# Mutations in an antibody Fv directed at a Paracoccus DUF4174 protein

The binder, an antibody Fv, covers a surface of short helical segments and loops on a DUF4174 domain-containing protein from Paracoccus. All structures and effects described here are computed predictions, plausible but untested by experiment.

Target: MTRKTMTTLGAIVAALPAAAGELPVTPLTDALLQDLRWQARPVVILGLPDRVRDQIAAFQAASSALADREVVLLTDGPDAARLRDGSDLQVLLIGKDGGVKMSEAGMVDPDRIIGLIDAMPMRRRETR

Starting Fv: VH: QVQLVESGGGVVQPGGSLRLSCAASGFTSSTAFDHWVRQVPGKGLEWVAIIRYDGSGEYYADSVQGRFTISRDNSKKTLFLRMNSLRAEDTAVYYCAKALSSTQGFLYWGQGTLVTVSS VL: DIQMTQSPSTLSASVGDRVTITCRASQGIINGLAWYQQKPGKAPKLLIYKASTLQSGVPSRFSGSGSGTEFTLTITSLQPEDFATYYCQQYGVGITFGQGTKVEIK

The two are predicted to dock like this:
């Protein structure tokens, strides 16, 4: 077992079940986004470190609900530049198909993310 | 070694229903994603639907959403496409296809089955 | 949805020629792009995925390049068995195919 390969897609996907505990936060790479397609809904948090930290804390307070919806929290990483809008805090929701469903400047309430996901046709099929 | 065989194609009237099957052999249970892809004879390819390896999620092209249902029977290693409310524009050769991961293309394809929707 | 535009639609070439086919995505797809070869009456065959990764068993005369929105398939020395229709397919945002490029004998 190699220590770095344990953070692969399999480890991230295995951490998605609604089991207790805070959602992990992982640096964004293009490889990770591609691996998560059809399996998870990345929420990407970019911006100034203290703004990002506050946003992460807000989402982690809703970890159980977000994990039930297969949300994965991603933050700044090697490939994040192509997503940036330049704001001090930016939050993106990426659907299971890989499309950006929301990109907003400023703090985002977790209930906003939950509401968007619950309105998606793909989410309705998951809860059947 | 690895084979996909589609069946269930045929001629059907508009508004009718049809069920396609895709039997897989030579696979382990670790196949990541199953797809249906169609092609109007002499024309290009159009993706139709995907189902996750564990059966927990299914997704559709807008053109078939609400009319088609993809499903999978892992015990029989069989993929299905239930097609309801068929239209003339659904006439095509239907292929099942498999991708080993979300980062790879469709590595395995069947030979296709023809569906003709005509009055 | 992301539109995939291939060019040219038809290409006439001789054995031994260098052939280049281009695929343009309407939005960025990173490297989520595959190339397929299809002969009449047959299913498509995967040549390249991740824009530039050659599928096992595919001859090294095939290569892919590009990222983002612009992608190219190159055949460096066309062989008789390479006369076929070629499709690009994006899988970065949903799944969409290009309209195809038919490579014909000159």
């Amino acid at each position: 077992m190699t220590r770095k390969t344990m953070t692969t897609l399999g480890a991230i996907v295995a951490a998605l079940p609604a089991a207790a505990g805070e959602l992990p936060v992982t640096p964004l790479t293009d490889a990770l986004l591609q691996d998560l397609r059809w399996q998870a809904r990345p929420v990407v948090i970019l911006g100034l470190p203290d703004r990002v930290r506050d946003q992460i804390a807000a989402f982690q307070a809703a970890s159980s609900a977000l994990a039930d919806r297969e949300v994965v929290l991603l933050t700044d990483g090697p490939d994040a530049a192509r997503l940036r809008d330049g704001s001090d805090l930016q939050v993106l929701l990426i659907g299971k198909d890989g499309g950006v469903k929301m990109s907003e400047a400023g703090m985002v309430d977790p209930d906003r993310i939950i509401g968007l996901i619950d309105a998606m046709p793909m989410r309705r099929r998951e809860t059947r | 070694q690895v084979q996909l065989v589609e069946s269930g194609g045929g001629v059907v009237q508009p508004g009718g229903s049809l069920r396609l099957s895709c039997a897989a052999s030579g696979f382990t249970s670790s196949t990541a994603f199953d797809h249906w892809v169609r092609q109007v004879p002499g024309k290009g390819l159009e993706w139709v639907a995907i189902i996750r390896y564990d059966g927990s999620g299914e997704y559709y092209a807008d053109s078939v959403q609400g009319r088609f249902t993809i499903s999978r029977d892992n015990s029989k290693k069989t993929l299905f496409l239930r097609m309801n409310s068929l239209r003339a524009e659904d006439t095509a050769v239907y292929y099942c296809a498999k991708a080993l991961s979300s980062t790879q293309g469709f590595l395995y394809w069947g030979q296709g089955t023809l569906v003709t929707v005509s009055s | 949805d992301i539109q995939m535009t291939q060019s040219p639609s038809t290409l006439s070439a001789s054995v031994g020629d260098r052939v280049t086919i281009t695929c343009r995505a309407s939005q960025g797809i990173i490297n989520g792009l595959a190339w397929y070869q299809q002969k009449p009456g047959k299913a498509p065959k995967l040549l390249i995925y991740k824009a530039s990764t050659l599928q096992s068993g595919v001859p090294s005369r095939f290569s892919g390049s590009g990222s983002g929105t612009e992608f190219t398939l190159t055949i460096t020395s066309l062989q008789p068995e390479d006369f076929a229709t070629y499709y690009c397919q994006q899988y970065g945002v949903g799944i969409t195919f290009g309209q195809g490029t038919k490579v014909e004998i000159k």

The surface includes target Asp30 to Gln39, Lys96 to Gly99 and Pro121 to Glu126. Binder residues are labelled VH or VL and numbered sequentially along each chain. Each variant is built on and compared with the incumbent, the best design so far.

## VH p.Ser102Arg

In the computational screen, VH p.Ser102Arg is predicted to weaken binding greatly. The serine, in CDR-H3, hydrogen-bonds to the backbone of target Gln34 and Asp35. The variant has no reliable pose, and a long, charged side chain may be unsuited to such close backbone contact.

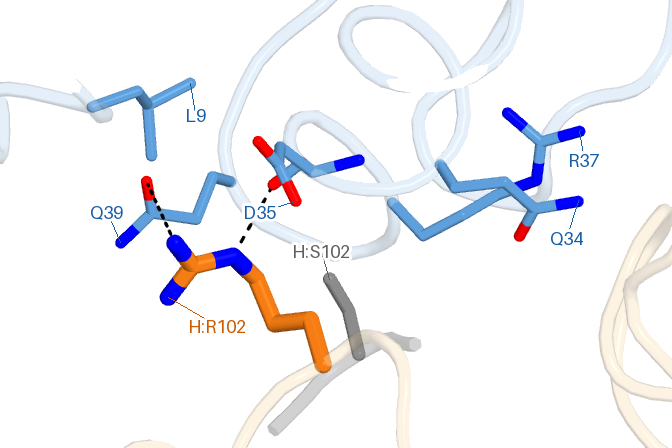
VH p.Ser102Arg near target Gln34, Asp35 and Arg37, with the old side chain gray, the new one orange and target residues blue. These views use one predicted model apiece and draw its polar contacts as dashes; a bond that most other predictions lack is treated as absent in the text.

## VH p.Tyr59Val + VL p.Ile30Leu

The computed result for this pair is much weaker binding. VH Tyr59, in CDR-H2, lies against target Trp38, Lys96 and Met122 and hydrogen-bonds to Lys96 and Glu126. VL Ile30, in CDR-L1, rests on target Asp30 and Arg82. Valine lacks tyrosine's ring and hydroxyl, but the placement is uncertain and neither mutation is isolated.

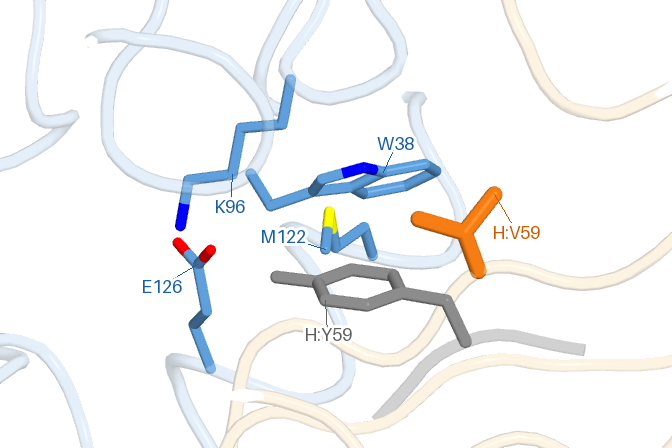
VH p.Tyr59Val with target Trp38, Lys96, Met122 and Glu126.

## VH p.Ile50Glu + VH p.Ser56Ala

Set against the incumbent, this variant is a far weaker predicted binder. In CDR-H2, Ile50 contacts target Trp38, while Ser56 only grazes target Glu126. No dependable pose emerges. A carboxylate against the indole is the likelier cause, although the mutations are not separated.

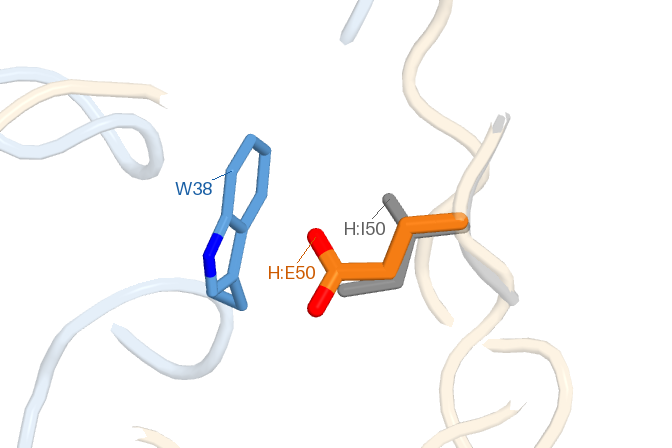
VH p.Ile50Glu, overlaid on the incumbent's pose, beside target Trp38.

## VH p.Ser102Glu

According to the prediction, VH p.Ser102Glu makes the binder much worse at holding the target. The model cannot place it convincingly. Glutamate cannot donate hydrogen bonds as serine does, and it would bring negative charge close to target Asp35.

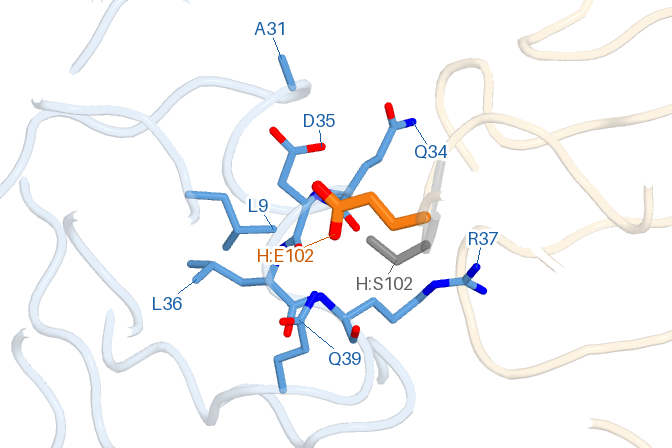
VH p.Ser102Glu, overlaid on the incumbent's pose, near target Gln34, Asp35 and Arg37.

## VH p.Tyr59Leu

When VH p.Tyr59Leu is modelled, the complex is strongly destabilized, and its geometry is unresolved. This single mutation suggests that hydrophobicity alone cannot replace tyrosine's flat ring and its hydrogen bonds to target Lys96 and Glu126.

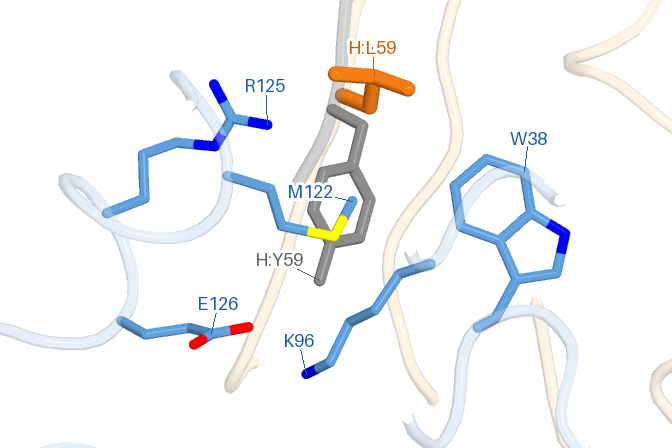
VH p.Tyr59Leu with target Trp38, Lys96, Met122 and Glu126.

## VL p.Ile30Thr

Variant VL p.Ile30Thr behaves as a compromised binder in the model, which finds no trustworthy pose. Threonine keeps isoleucine's branching but is smaller and more polar, so it probably covers target Asp30 and Arg82 less well.

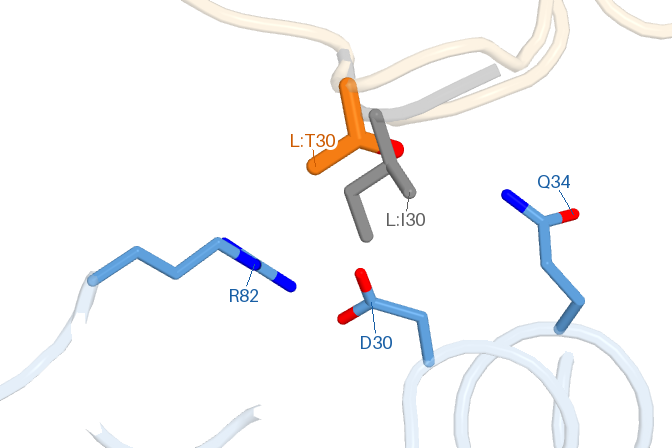
VL p.Ile30Thr near target Asp30, Gln34 and Arg82.

## VH p.Ser102Asp

In the screen, VH p.Ser102Asp is predicted to weaken binding sharply, leaving the pose in doubt. Aspartate is shorter than glutamate yet also fares badly. Charge, or the loss of a donor to the backbone of target Gln34 and Asp35, therefore seems a better explanation than length alone.

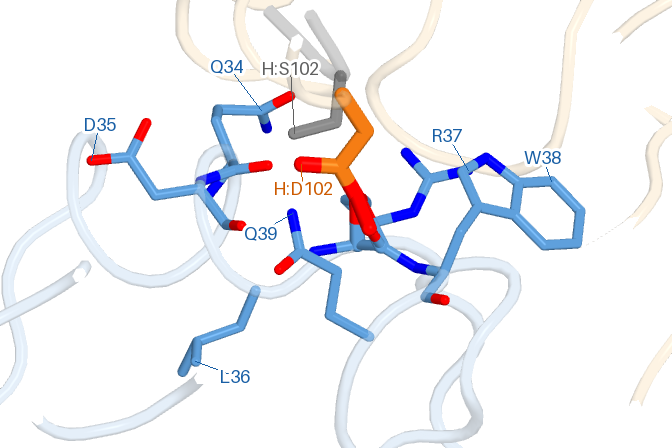
VH p.Ser102Asp near target Gln34, Asp35 and Arg37.

## VL p.Ile95Leu

The computation for VL p.Ile95Leu gives weaker binding. Both isomers sit against target Trp38 at this CDR-L3 position, so the contacts do not explain the loss.

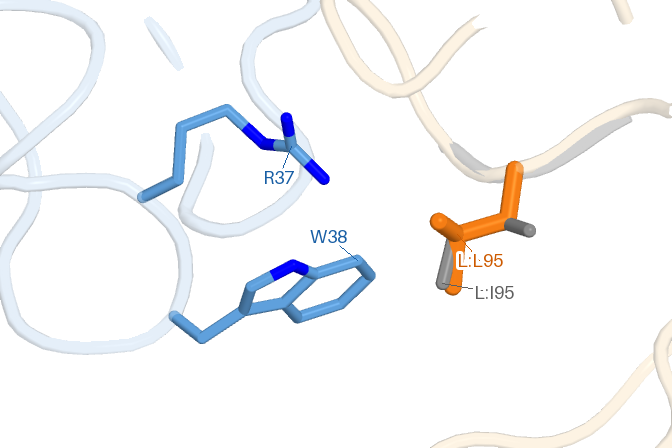
VL p.Ile95Leu beside target Arg37 and Trp38.

## VL p.Gly32Trp

Relative to the incumbent, VL p.Gly32Trp is a far stronger predicted binder, and it is carried forward. The glycine, in CDR-L1, hardly reaches target Gln34. Tryptophan lies against target Asp30 and Gln34 and hydrogen-bonds to Gln34, apparently filling unused space beside the helix.

CDR-H3 adjusts as well. VH Ser102 trades its bonds to the target backbone for one from its own backbone to Gln34 and another to Asp35, and it now rests against Gln34. VH Thr103 loses its packing with target Asp35.

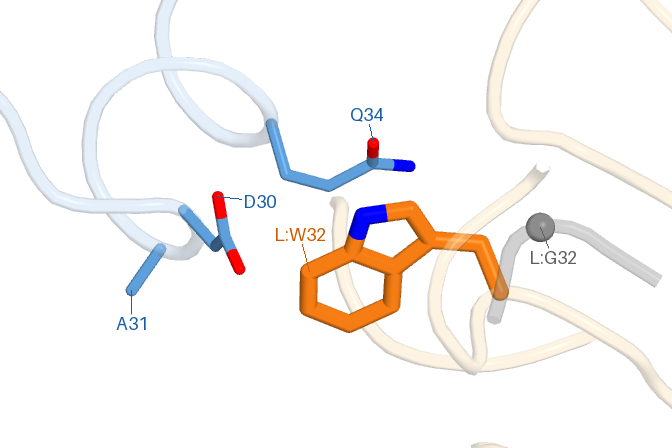
VL p.Gly32Trp with target Asp30, Ala31 and Gln34.

## VH p.Ser101Lys + VL p.Ile95Phe

By the prediction, this pair makes the binder worse at holding the target. Neither serine nor lysine at VH 101 makes a lasting contact. VL Ile95 now only brushes target Arg37, whereas phenylalanine meets Trp38, and VH Ser102 regains a bond to the backbone of target Gln34. These added contacts leave the decline unexplained.

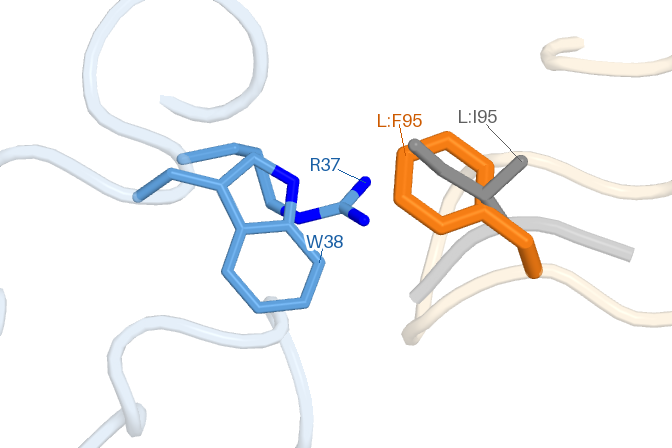
VL p.Ile95Phe beside target Arg37 and Trp38.

## VH p.Ser101Gly + VH p.Ser102Glu

Modelling these mutations together destabilizes the complex severely and yields no credible pose. Ser101 has no stable target contact, while Ser102 bonds to target Gln34 and Asp35. Glutamate is already unfavorable alone, and a flexible neighbor does not rescue it.

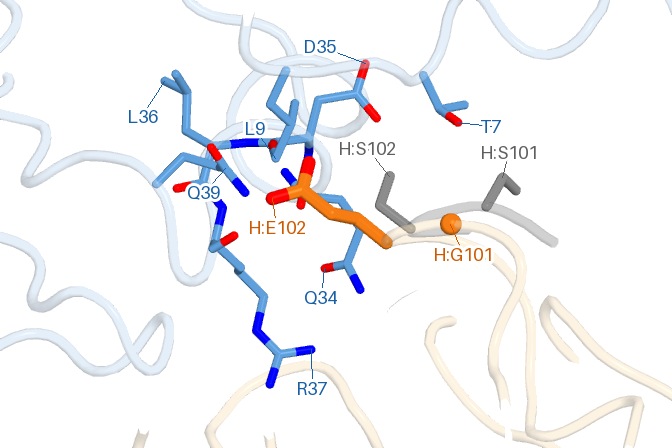
VH p.Ser101Gly + VH p.Ser102Glu, overlaid on the incumbent's pose, near target Gln34, Asp35 and Arg37.

## VH p.Thr103Arg

Variant VH p.Thr103Arg behaves as an improved binder in the model and becomes the incumbent, retaining VL Trp32. Threonine only skims target Gln34 and Asp35, whereas arginine forms a salt bridge with Asp35, the probable source of the gain. The pose shifts, and VH Ser102 exchanges its bond to Asp35 for one to the Gln34 backbone. Arginine thus suits position 103 although it is unfavorable at 102.

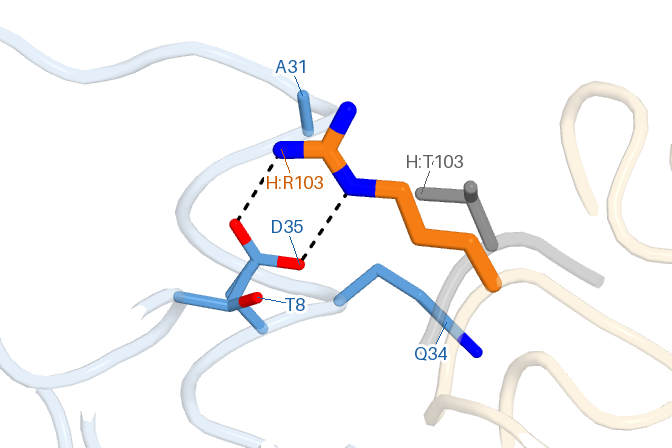
VH p.Thr103Arg with target Ala31, Gln34 and Asp35.

## VH p.Tyr53Phe + VH p.Tyr59Pro

The screen predicts that this pair weakens binding greatly, with no well-defined pose. In the incumbent, VH Tyr53 contacts target Met1 and bonds to the Thr2 backbone, and phenylalanine lacks its hydroxyl. Proline removes the Tyr59 ring from target Trp38, Lys96 and Met122, along with the bond to Lys96. Either mutation could contribute.

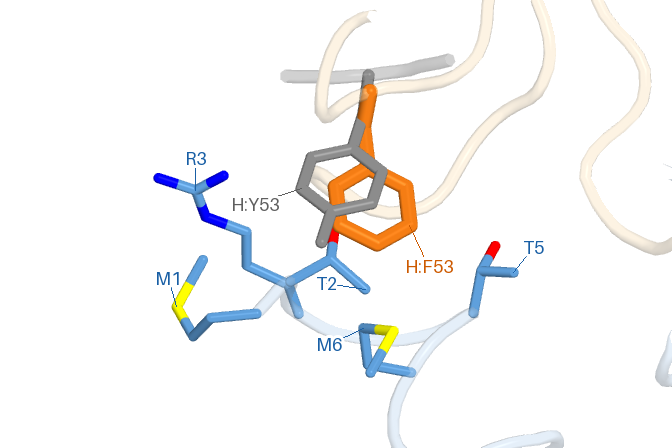
VH p.Tyr53Phe, overlaid on the incumbent's pose, near target Met1, Thr2 and Arg3.

## VH p.Ser29Tyr + VL p.Gly94Gln

Computed binding for this pair is essentially unaltered, and the incumbent stays. VH 29 makes no persistent target contact before or after. Glutamine at VL 94 keeps the backbone bond to target Asp97 and adds packing and another hydrogen bond there, but loses glycine's bond to target Arg37. These changes may cancel.

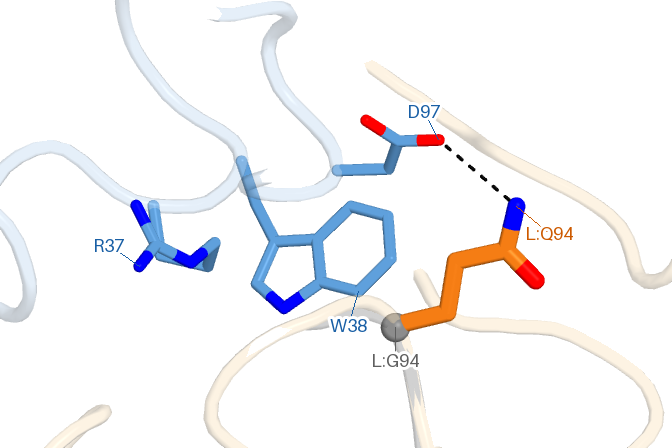
VL p.Gly94Gln with target Arg37, Trp38 and Asp97.

## VH p.Tyr59Glu + VL p.Gly92Gln

Against the incumbent, this variant is a much weaker predicted binder, and its pose shifts. Glutamate at VH 59 still touches target Trp38 and Met122 but loses Lys96, despite their opposite charges. VL Gln92 merely preserves glycine's backbone bond to target Arg37. Earlier results point toward the lost tyrosine, without clearing the glutamine.

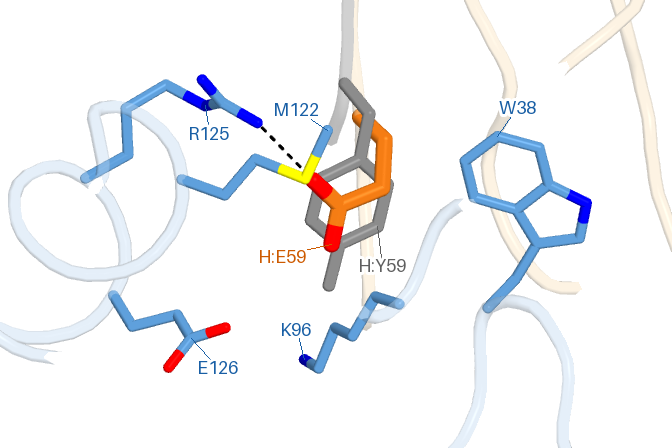
VH p.Tyr59Glu with target Trp38, Lys96 and Met122.

## VH p.Asp54Val + VL p.Gly92Pro

According to the prediction, this pair leaves the binder far worse at holding the target, and its position is uncertain. VH Asp54 has no consistent target contact, whereas the VL Gly92 backbone bonds to target Arg37. Proline may distort that part of CDR-L3, though a contribution from valine cannot be excluded.

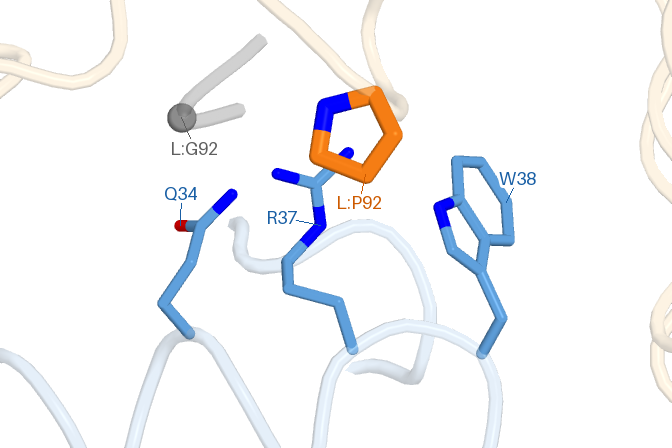
VL p.Gly92Pro, overlaid on the incumbent's pose, near target Gln34, Arg37 and Trp38.

## VH p.Ser102Asn + VL p.Gly92Asn

When this pair is modelled, the complex is stabilized, and the variant becomes the incumbent. VH Asn102 keeps serine's bonds to target Gln34, packs against that residue and adds bonds to the backbone of Asp35 and Arg37. VL Asn92 retains its backbone bond to target Arg37 and gains a bond to Gln34.

The pose shifts, bringing VH Glu58 against target Arg125 and VL Trp32 against target Ala31. Neutral amides, which both donate and accept hydrogen bonds, plausibly suit this polar stretch, but neither mutation can be credited alone.

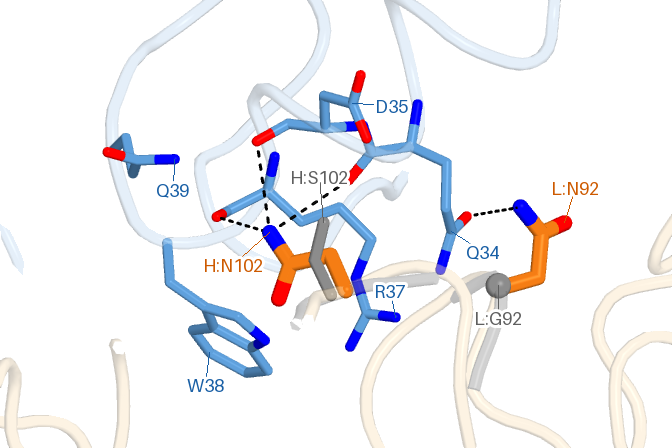
VH p.Ser102Asn + VL p.Gly92Asn with target Gln34, Asp35 and Arg37.

## The final design and what the target favors

The best design carries VH p.Ser102Asn + VH p.Thr103Arg + VL p.Gly32Trp + VL p.Gly92Asn. It is predicted to bind far better than the starting Fv, and its interface is modelled with confidence.

Final Fv: VH: QVQLVESGGGVVQPGGSLRLSCAASGFTSSTAFDHWVRQVPGKGLEWVAIIRYDGSGEYYADSVQGRFTISRDNSKKTLFLRMNSLRAEDTAVYYCAKALSNRQGFLYWGQGTLVTVSS VL: DIQMTQSPSTLSASVGDRVTITCRASQGIINWLAWYQQKPGKAPKLLIYKASTLQSGVPSRFSGSGSGTEFTLTITSLQPEDFATYYCQQYNVGITFGQGTKVEIK

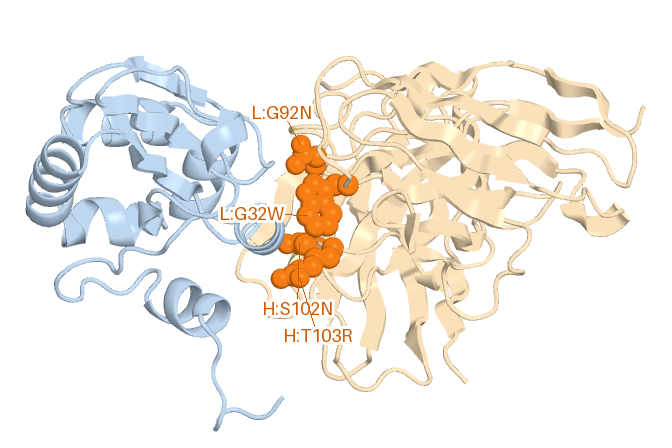
The final complex, with the target pale blue, the binder pale orange and side chains that differ from the start as orange spheres.

The predictions favor a hydrophobic and aromatic enclosure for target Trp38, supplied by VH Phe33, Trp47, Ile50 and Tyr59. Tyr59 also engages target Lys96 and Met122, and every variant replacing it fares much worse. The CDR-L3 backbone bonds to target Arg37 and Asp97, while VL Val93 covers target Gly98 and Gly99.

Along target Asp30 to Arg37, the predictions favor a large aromatic hydrogen-bond donor at VL 32 and arginine at VH 103 to pair with Asp35. They also favor a compact, neutral, polar residue at VH 102, where asparagine does well together with asparagine at VL 92.

They argue against either charge at VH 102, against replacing VH Tyr59, and against threonine at VL 30 or leucine at VL 95, where isoleucine is preferred. On weaker evidence from paired mutations, they also disfavor an acid at VH 50 and proline at VL 92.